# Designing a minibinder against RsfS

This site asks a binder to cover hydrophobic side chains on strands and helices while also meeting the polar groups and exposed backbone of neighboring loops. The target is the ribosomal silencing factor RsfS from Anaplasmataceae, and the binder is a helical miniprotein of 91 residues. All structures and binding effects described here are computed, not measured.

Target sequence: MNLSKSKKPFSSPEELKELIVFILDKHKANNIVTINISNKSNLAEHLIIASGESSYHVKSLAERIRKEIKPHKKLSIEGLKDGNWVVINCYNILIHIFRPEVREYYQLENLWNSQVHEENEKL

Starting binder sequence: SLYDEYRERDKELQERDADLFEQYAAALENGASPEEVAAIRAEIQATQNEIQAVIEEMKAKGLKPDFKFGGGLQRRFLNAYIRIRRAPPNQ

Co-folded model of the target and the binder:
């Protein structure tokens, strides 16, 4: 008799994206932006961009996402040691958590176009 | 078909975008000047604008831009992002 593991707390990239946004908002990330890039880029289906107020806060946000997601989905994290720019990849979602000055330099959301930035600011 | 023409144009632009992100990563890794980095970013933005224009033109003609991409391009782009993150920002 096999244990049933056919259903996770999220079953689609959209549900996972919503969970990640909730975690970021709950832990006081700033300027959370989501971009559906499935029709614009082969990078991922969703891009999530947020700021932490300090390197410690950036690391903490990343760790909270890892804690909540790791039991259910494999993820990778880069940049955690420095906390200036953390990249998390999970289930066709790419999450970027920045210090504000690093975010301002790269203006990552503008690389796909400025139109998306305006439409997604409210998340 | 017209849909197939748009799909092929979009694929070409996505491949160019991946190439440019790889160039951006390499420029940062090699300590390229701010001017060189800015030029590559401008090409990325122009390519992204072309992609958006394809999508908008499809919508205007009543076509759905619902094509799926292979994992190879996705992997190239993700790897380029990781390389960009690892390089120090060039101001």
């Amino acid at each position: 008799m096999n244990l049933s593991k056919s259903k996770k707390p999220f079953s689609s990239p959209e549900e996972l994206k919503e969970l990640i946004v909730f975690i970021l908002d709950k832990h006081k990330a700033n300027n959370i932006v989501t971009i559906n890039i499935s029709n614009k880029s082969n990078l991922a289906e969703h891009l999530i961009i947020a700021s932490g107020e300090s390197s410690y806060h950036v690391k903490s946000l990343a760790e909270r996402i890892r804690k909540e997601i790791k039991p259910h989905k494999k993820l990778s994290i880069e940049g955690l040691k420095d906390g200036n720019w953390v990249v998390i990849n999970c289930y066709n979602i790419l999450i970027h958590i920045f210090r504000p000055e690093v975010r301002e330099y790269y203006q990552l959301e503008n690389l796909w176009n400025s139109q998306v930035h305006e439409e997604n600011e409210k998340l | 078909s017209l849909y197939d023409e748009y799909r092929e144009r979009d694929k070409e632009l996505q491949e160019r975008d991946a190439d440019l992100f790889e160039q951006y990563a390499a420029a940062l890794e090699n300590g390229a000047s701010p001017e060189e980095v800015a030029a590559i970013r401008a090409e990325i933005q122009a390519t992204q604008n072309e992609i958006q224009a394809v999508i908008e033109e499809m919508k205007a003609k009543g076509l759905k831009p619902d094509f799926k991409f292979g994992g190879g391009l996705q992997r190239r782009f993700l790897n380029a992002y990781i390389r960009i993150r690892r390089a120090p920002p060039n101001q």

Each design is made from the running best, initially the starting binder, and compared with it.

1. Y81T shrinks the binder's Tyr81, which packs from helix 3 against the target's Leu43, Leu94, His96 and Leu108. Predicted binding is about the same, and the mutation is not kept. Thr81 rests on the target's Trp85 and Val87 instead, which may offset the loss of the ring.

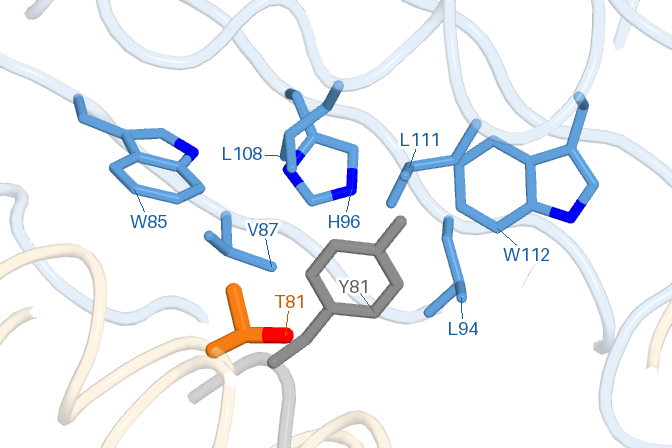
Y81T, with the old side chain gray, the new one orange and target residues blue, including Trp85, Val87, Leu94 and His96. Here and below, any dashes link polar atoms that lie close in one sampled model; some don't hold up in repeat predictions, and the text doesn't count them.

2. D10Q and Y24I alter helix 1, where Asp10 has no steady contact and Tyr24 lies against the target's Tyr106. The result is a predicted loss, and both are dropped. The binder has no reliable placement; lost aromatic packing could be responsible, but the mutations are not tested separately.

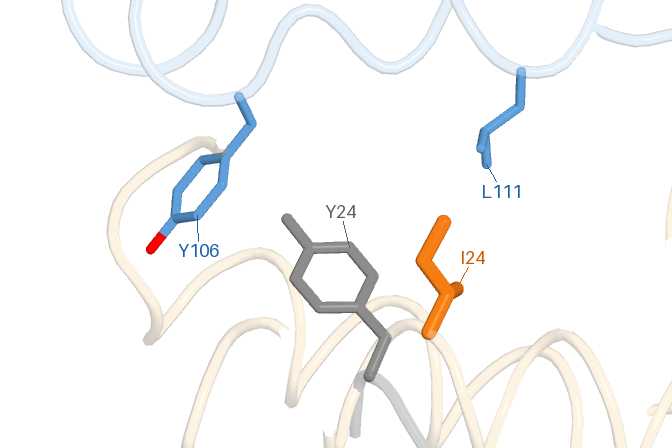
Y24I beside target residues Tyr106 and Leu111.

3. K61Q changes a helix 2 lysine with no steady partner, and R85K changes a helix 3 arginine lying against the target's Glu78, Gly79 and Trp85. Predicted affinity decreases, so neither is kept. The pose is uncertain. Lysine may pack less well than arginine's flat guanidinium group, though K61Q could also contribute.

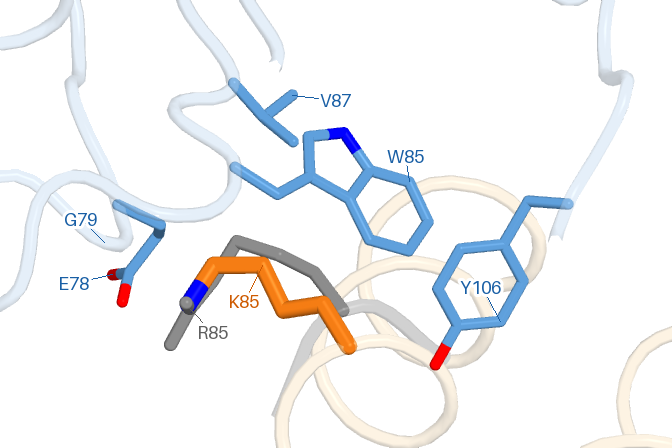
R85K with target residues Glu78, Gly79 and Trp85.

4. F21D replaces a helix 1 ring that touches the target's Leu111, while Q52K replaces a helix 2 glutamine resting on the target's Lys40. The pair is computed to be unfavorable and is discarded. No dependable pose emerges. A carboxylate beside leucine and a lysine beside lysine are both plausible costs.

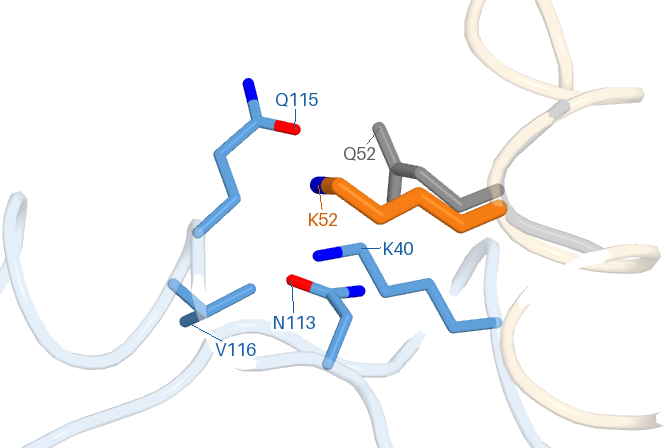
Q52K laid onto the earlier pose, near target residues Lys40 and Asn113.

5. R86Y replaces the helix 3 arginine that forms a salt bridge with the target's Glu78. Predicted binding is weaker, and Arg86 stays. The new contacts cannot be assigned, but neutral tyrosine presumably cannot replace the charge pairing.

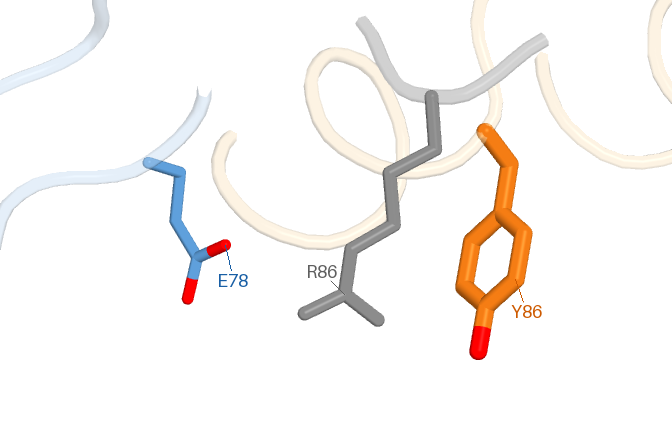
R86Y laid onto the earlier pose, with the target's Glu78.

6. F67Y adds a hydroxyl to a binder loop residue with no steady target contact. The predicted effect is neutral, leaving the running best unchanged. Tyr67 hydrogen-bonds to the target's Asn39, but the binder's Arg41 and Asn90 lose hydrogen bonds, so the changes may cancel.

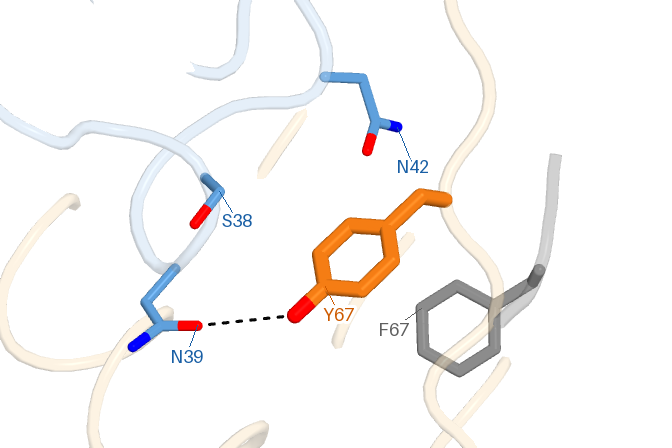
F67Y near target residues Ser38, Asn39 and Asn42, with the old binder laid onto the new pose.

7. Y81A cuts the helix 3 tyrosine that covers the target's Leu43, Leu94, His96 and Leu108 down to a methyl group. This gives a predicted loss and is not adopted. The binder's placement is unclear. Since threonine is tolerated, the position probably needs some bulk, though not necessarily a ring.

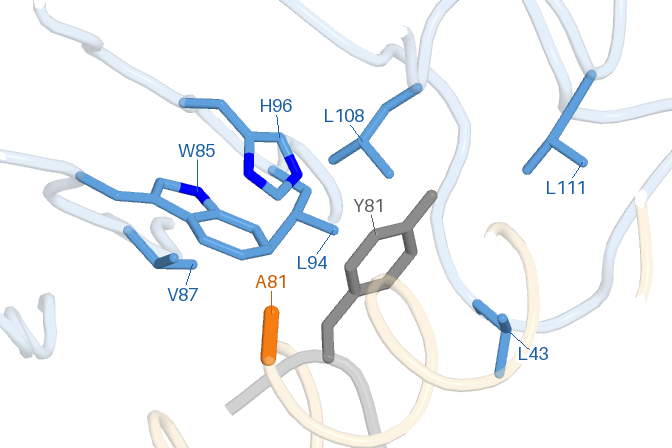
Y81A among target residues Leu43, Trp85, Leu94 and His96.

8. Q14D and F21Y both fall in helix 1. Gln14 hydrogen-bonds to the target backbone at Lys40 and Asn42, and Phe21 touches the target's Leu111. The predicted effect is negative, and both are set aside. The pose is unresolved. Aspartate's inability to donate a hydrogen bond may matter, as may a new hydroxyl near leucine.

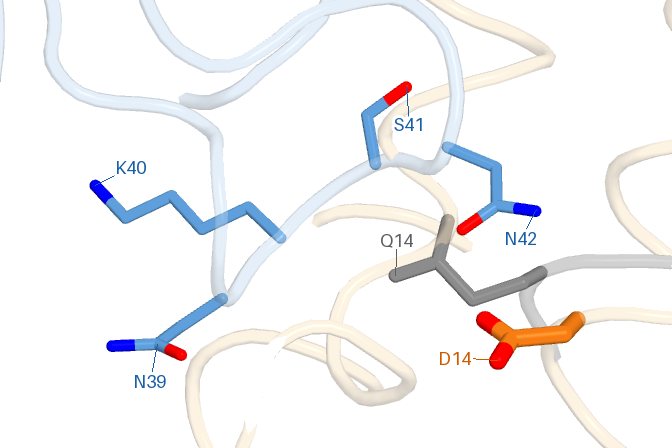
Q14D laid onto the earlier pose, beside the target loop from Asn39 to Asn42.

9. L78S and I82V shorten helix 3 side chains: Leu78 meets the target's Asn89 and Leu94, and Ile82 meets its Glu78. Together they are computed to be unfavorable and are dropped. No trustworthy pose results. Reduced hydrophobic packing is a likely cause, but neither mutation can be singled out.

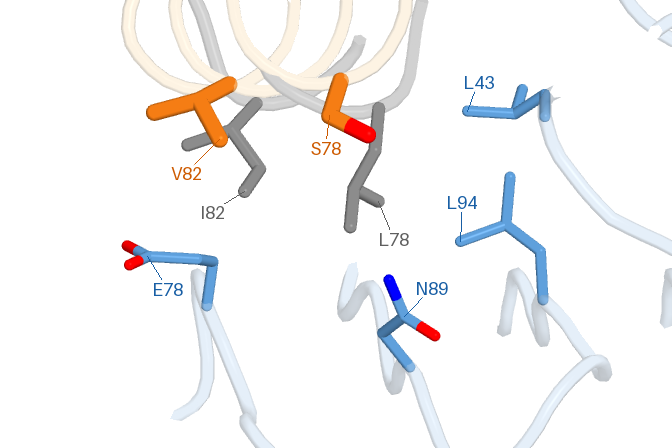
L78S and I82V with target residues Leu43, Glu78, Asn89 and Leu94.

10. R86V puts a small branched residue in place of the helix 3 arginine paired with the target's Glu78. Predicted affinity decreases, and the running best stands. The geometry is uncertain, but losses with residues as different as valine and tyrosine suggest that the salt bridge matters.

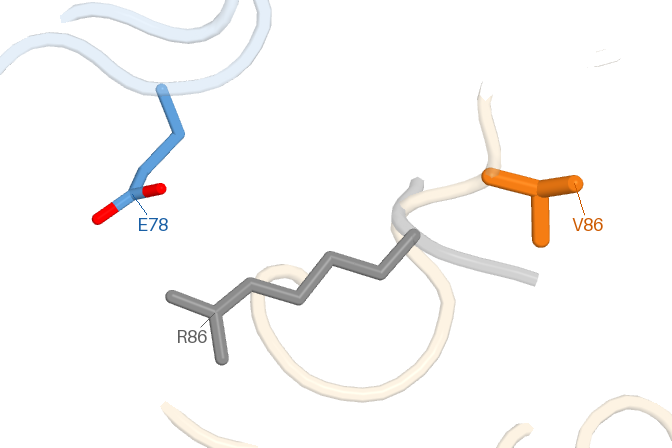
R86V laid onto the earlier pose, with the target's Glu78.

11. K68R changes a binder loop lysine that has no steady contact. The mutation brings a predicted gain and enters the running best. Arg68 only grazes the target's Asn42, so the contacts do not readily explain the improvement.

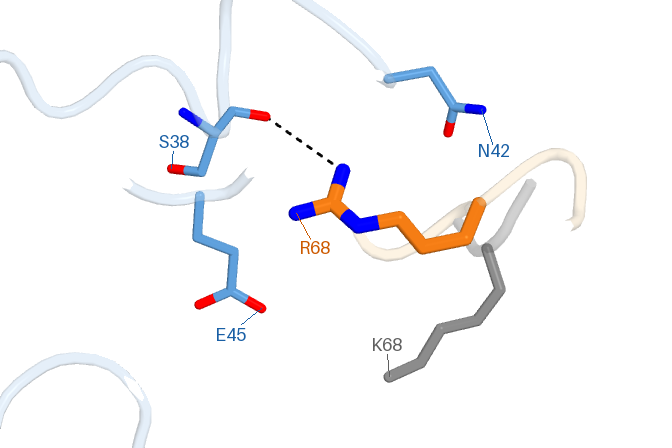
K68R near target residues Ser38, Asn42 and Glu45, with the old binder laid onto the new pose.

12. Y81I replaces the helix 3 tyrosine, which in the running best contacts the target's Leu43, Trp85, Leu94, His96, Leu108 and Trp112. Predicted binding is much stronger, and the mutation is carried forward. Ile81 only brushes the target's Trp85, Val87 and His96, so added contact is not the explanation. A medium, branched hydrophobe may fit best here, with tyrosine too bulky, alanine too small and threonine too polar to match it.

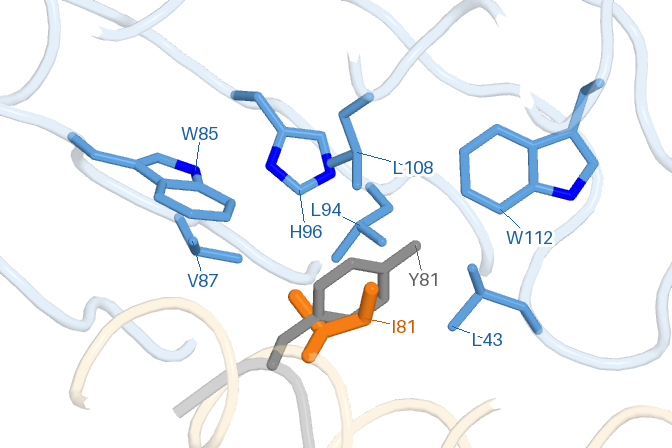
Y81I among target residues Leu43, Trp85, Val87 and His96.

13. R41E and Q48F alter helix 2. Arg41 hydrogen-bonds to the target backbone at Tyr106 and Gln107 and leans on its Leu111, while Gln48 packs against and hydrogen-bonds to the target's Trp112. The predicted loss is large, and both are rejected. The binder cannot be placed with confidence. Both mutations remove hydrogen-bond donors, so either could contribute.

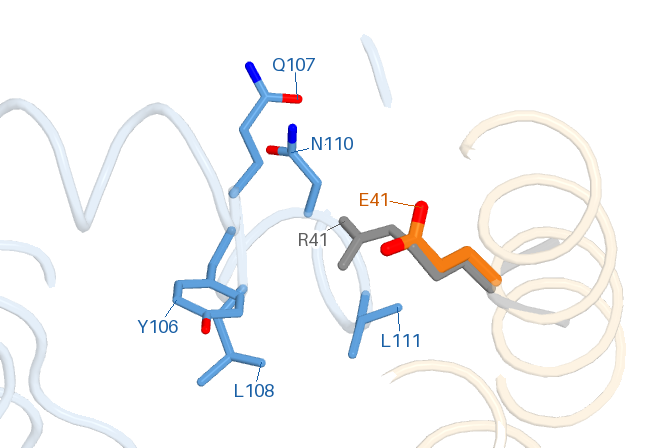
R41E laid onto the earlier pose, near target residues Tyr106, Gln107 and Leu111.

14. R41H changes only the helix 2 arginine that reaches the target's Leu111 and the backbone of its Tyr106 and Gln107. The predicted effect is negative, so Arg41 remains. His41 still touches Leu111 but makes no backbone hydrogen bonds, probably because it is too short.

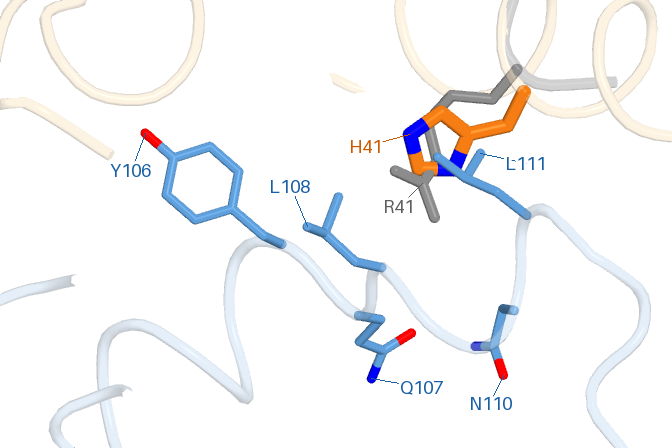
R41H beside target residues Tyr106, Gln107 and Leu111.

15. F77I swaps a helix 3 ring resting on the target's Leu43 for a branched aliphatic chain. Predicted affinity is essentially unchanged, and the mutation is not kept. Ile77 also meets Leu43, although the binder's Leu78 loses packing. The ring itself appears dispensable.

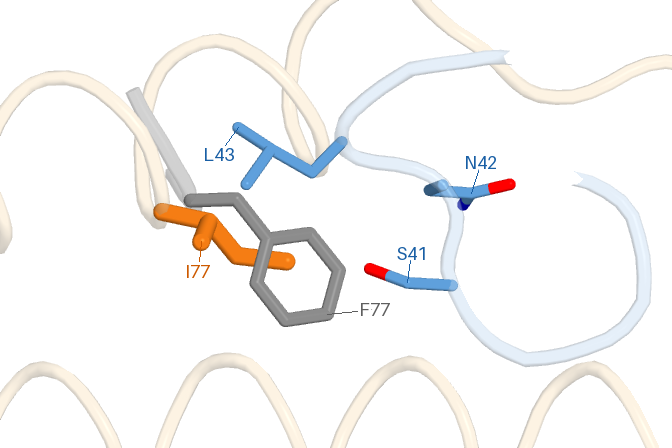
F77I with target residues Ser41, Asn42 and Leu43.

16. R41E, on its own, reverses the charge of the helix 2 residue that bonds to the target backbone at Tyr106 and Gln107. It is computed to be strongly unfavorable and is discarded. Glu41 has no steady contact, and the binder adopts a different pose. A large predicted loss therefore does not require Q48F. Glutamate likely costs more than histidine because the packing on the target's Leu111 disappears along with the hydrogen bonds.

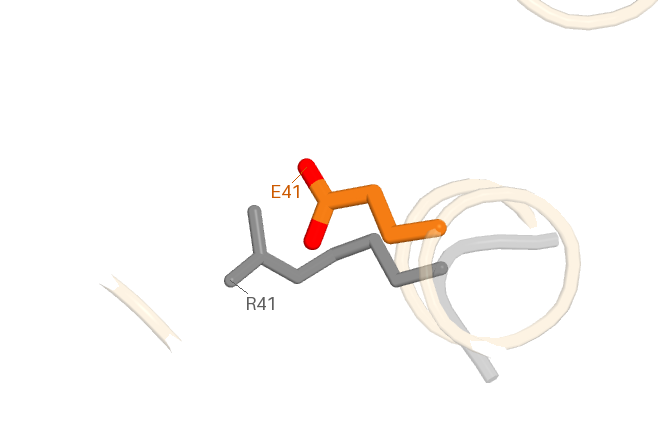
R41E with the old binder laid onto the new pose and no target residue close enough to draw.

17. F67Q replaces a binder loop phenylalanine with no steady partner, and F77L replaces the helix 3 phenylalanine on the target's Leu43. Predicted affinity increases, and both join the running best. Gln67 has no steady contact either, while Leu77 meets the target's Asn42 as well as Leu43. The binder's Asp17 also gains a hydrogen bond to the target's Ser41. Leucine may seat the binder better on this loop, but the credit belongs to the pair.

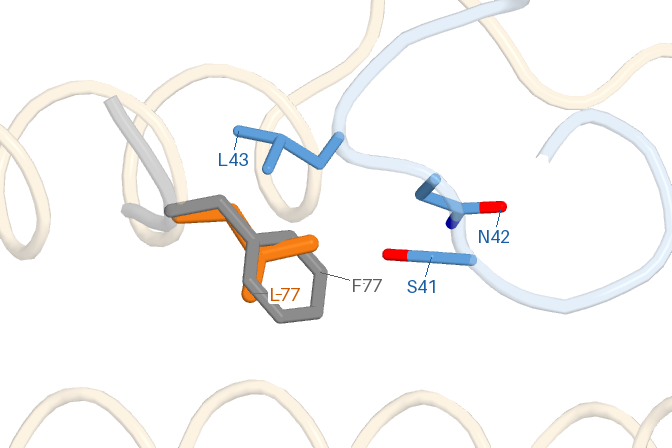
F77L with target residues Ser41, Asn42 and Leu43.

The overall best is design 17, which carries F67Q, K68R, F77L and Y81I. Its predicted binding is much stronger than that of the starting binder, and its interface is modelled with confidence.

Final binder sequence: SLYDEYRERDKELQERDADLFEQYAAALENGASPEEVAAIRAEIQATQNEIQAVIEEMKAKGLKPDQRFGGGLQRRLLNAIIRIRRAPPNQ

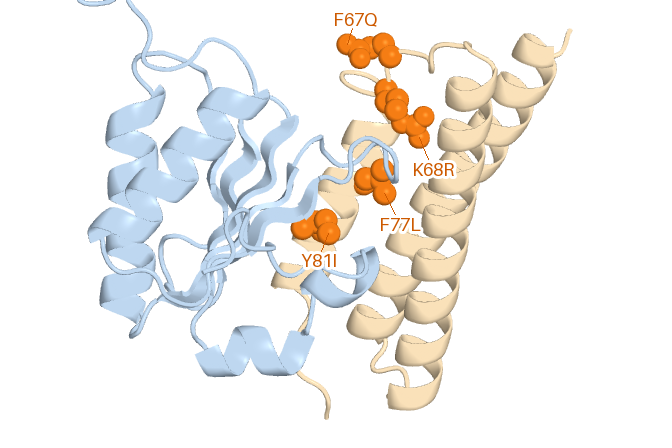
The whole final complex, with the target pale blue, the binder pale orange and side chains that differ from the start as orange spheres.

## What RsfS wants from a binder

The predictions favor medium aliphatic side chains on binder helix 3, where Leu77, Leu78 and Ile81 gather around the target's Leu43. Isoleucine at position 81 gives the clearest single predicted gain. The binder's Phe21 and Ile44 cover another hydrophobic patch at the target's Leu111, though neither is tested alone.

Around this packing, the predictions favor arginine at binder position 41, to reach the target backbone at Tyr106 and Gln107, and at position 86, to pair with the target's Glu78. Arginine is also preferred over lysine at position 68, where it bonds to the backbone of the target's Ser38 in the final model. The binder's Gln14, Gln48 and Arg85 supply further polar contacts, with support only from paired mutations.

The predictions argue against shortening Arg41 and especially against reversing its charge, as well as against neutral replacements for Arg86 and trimming position 81 to alanine.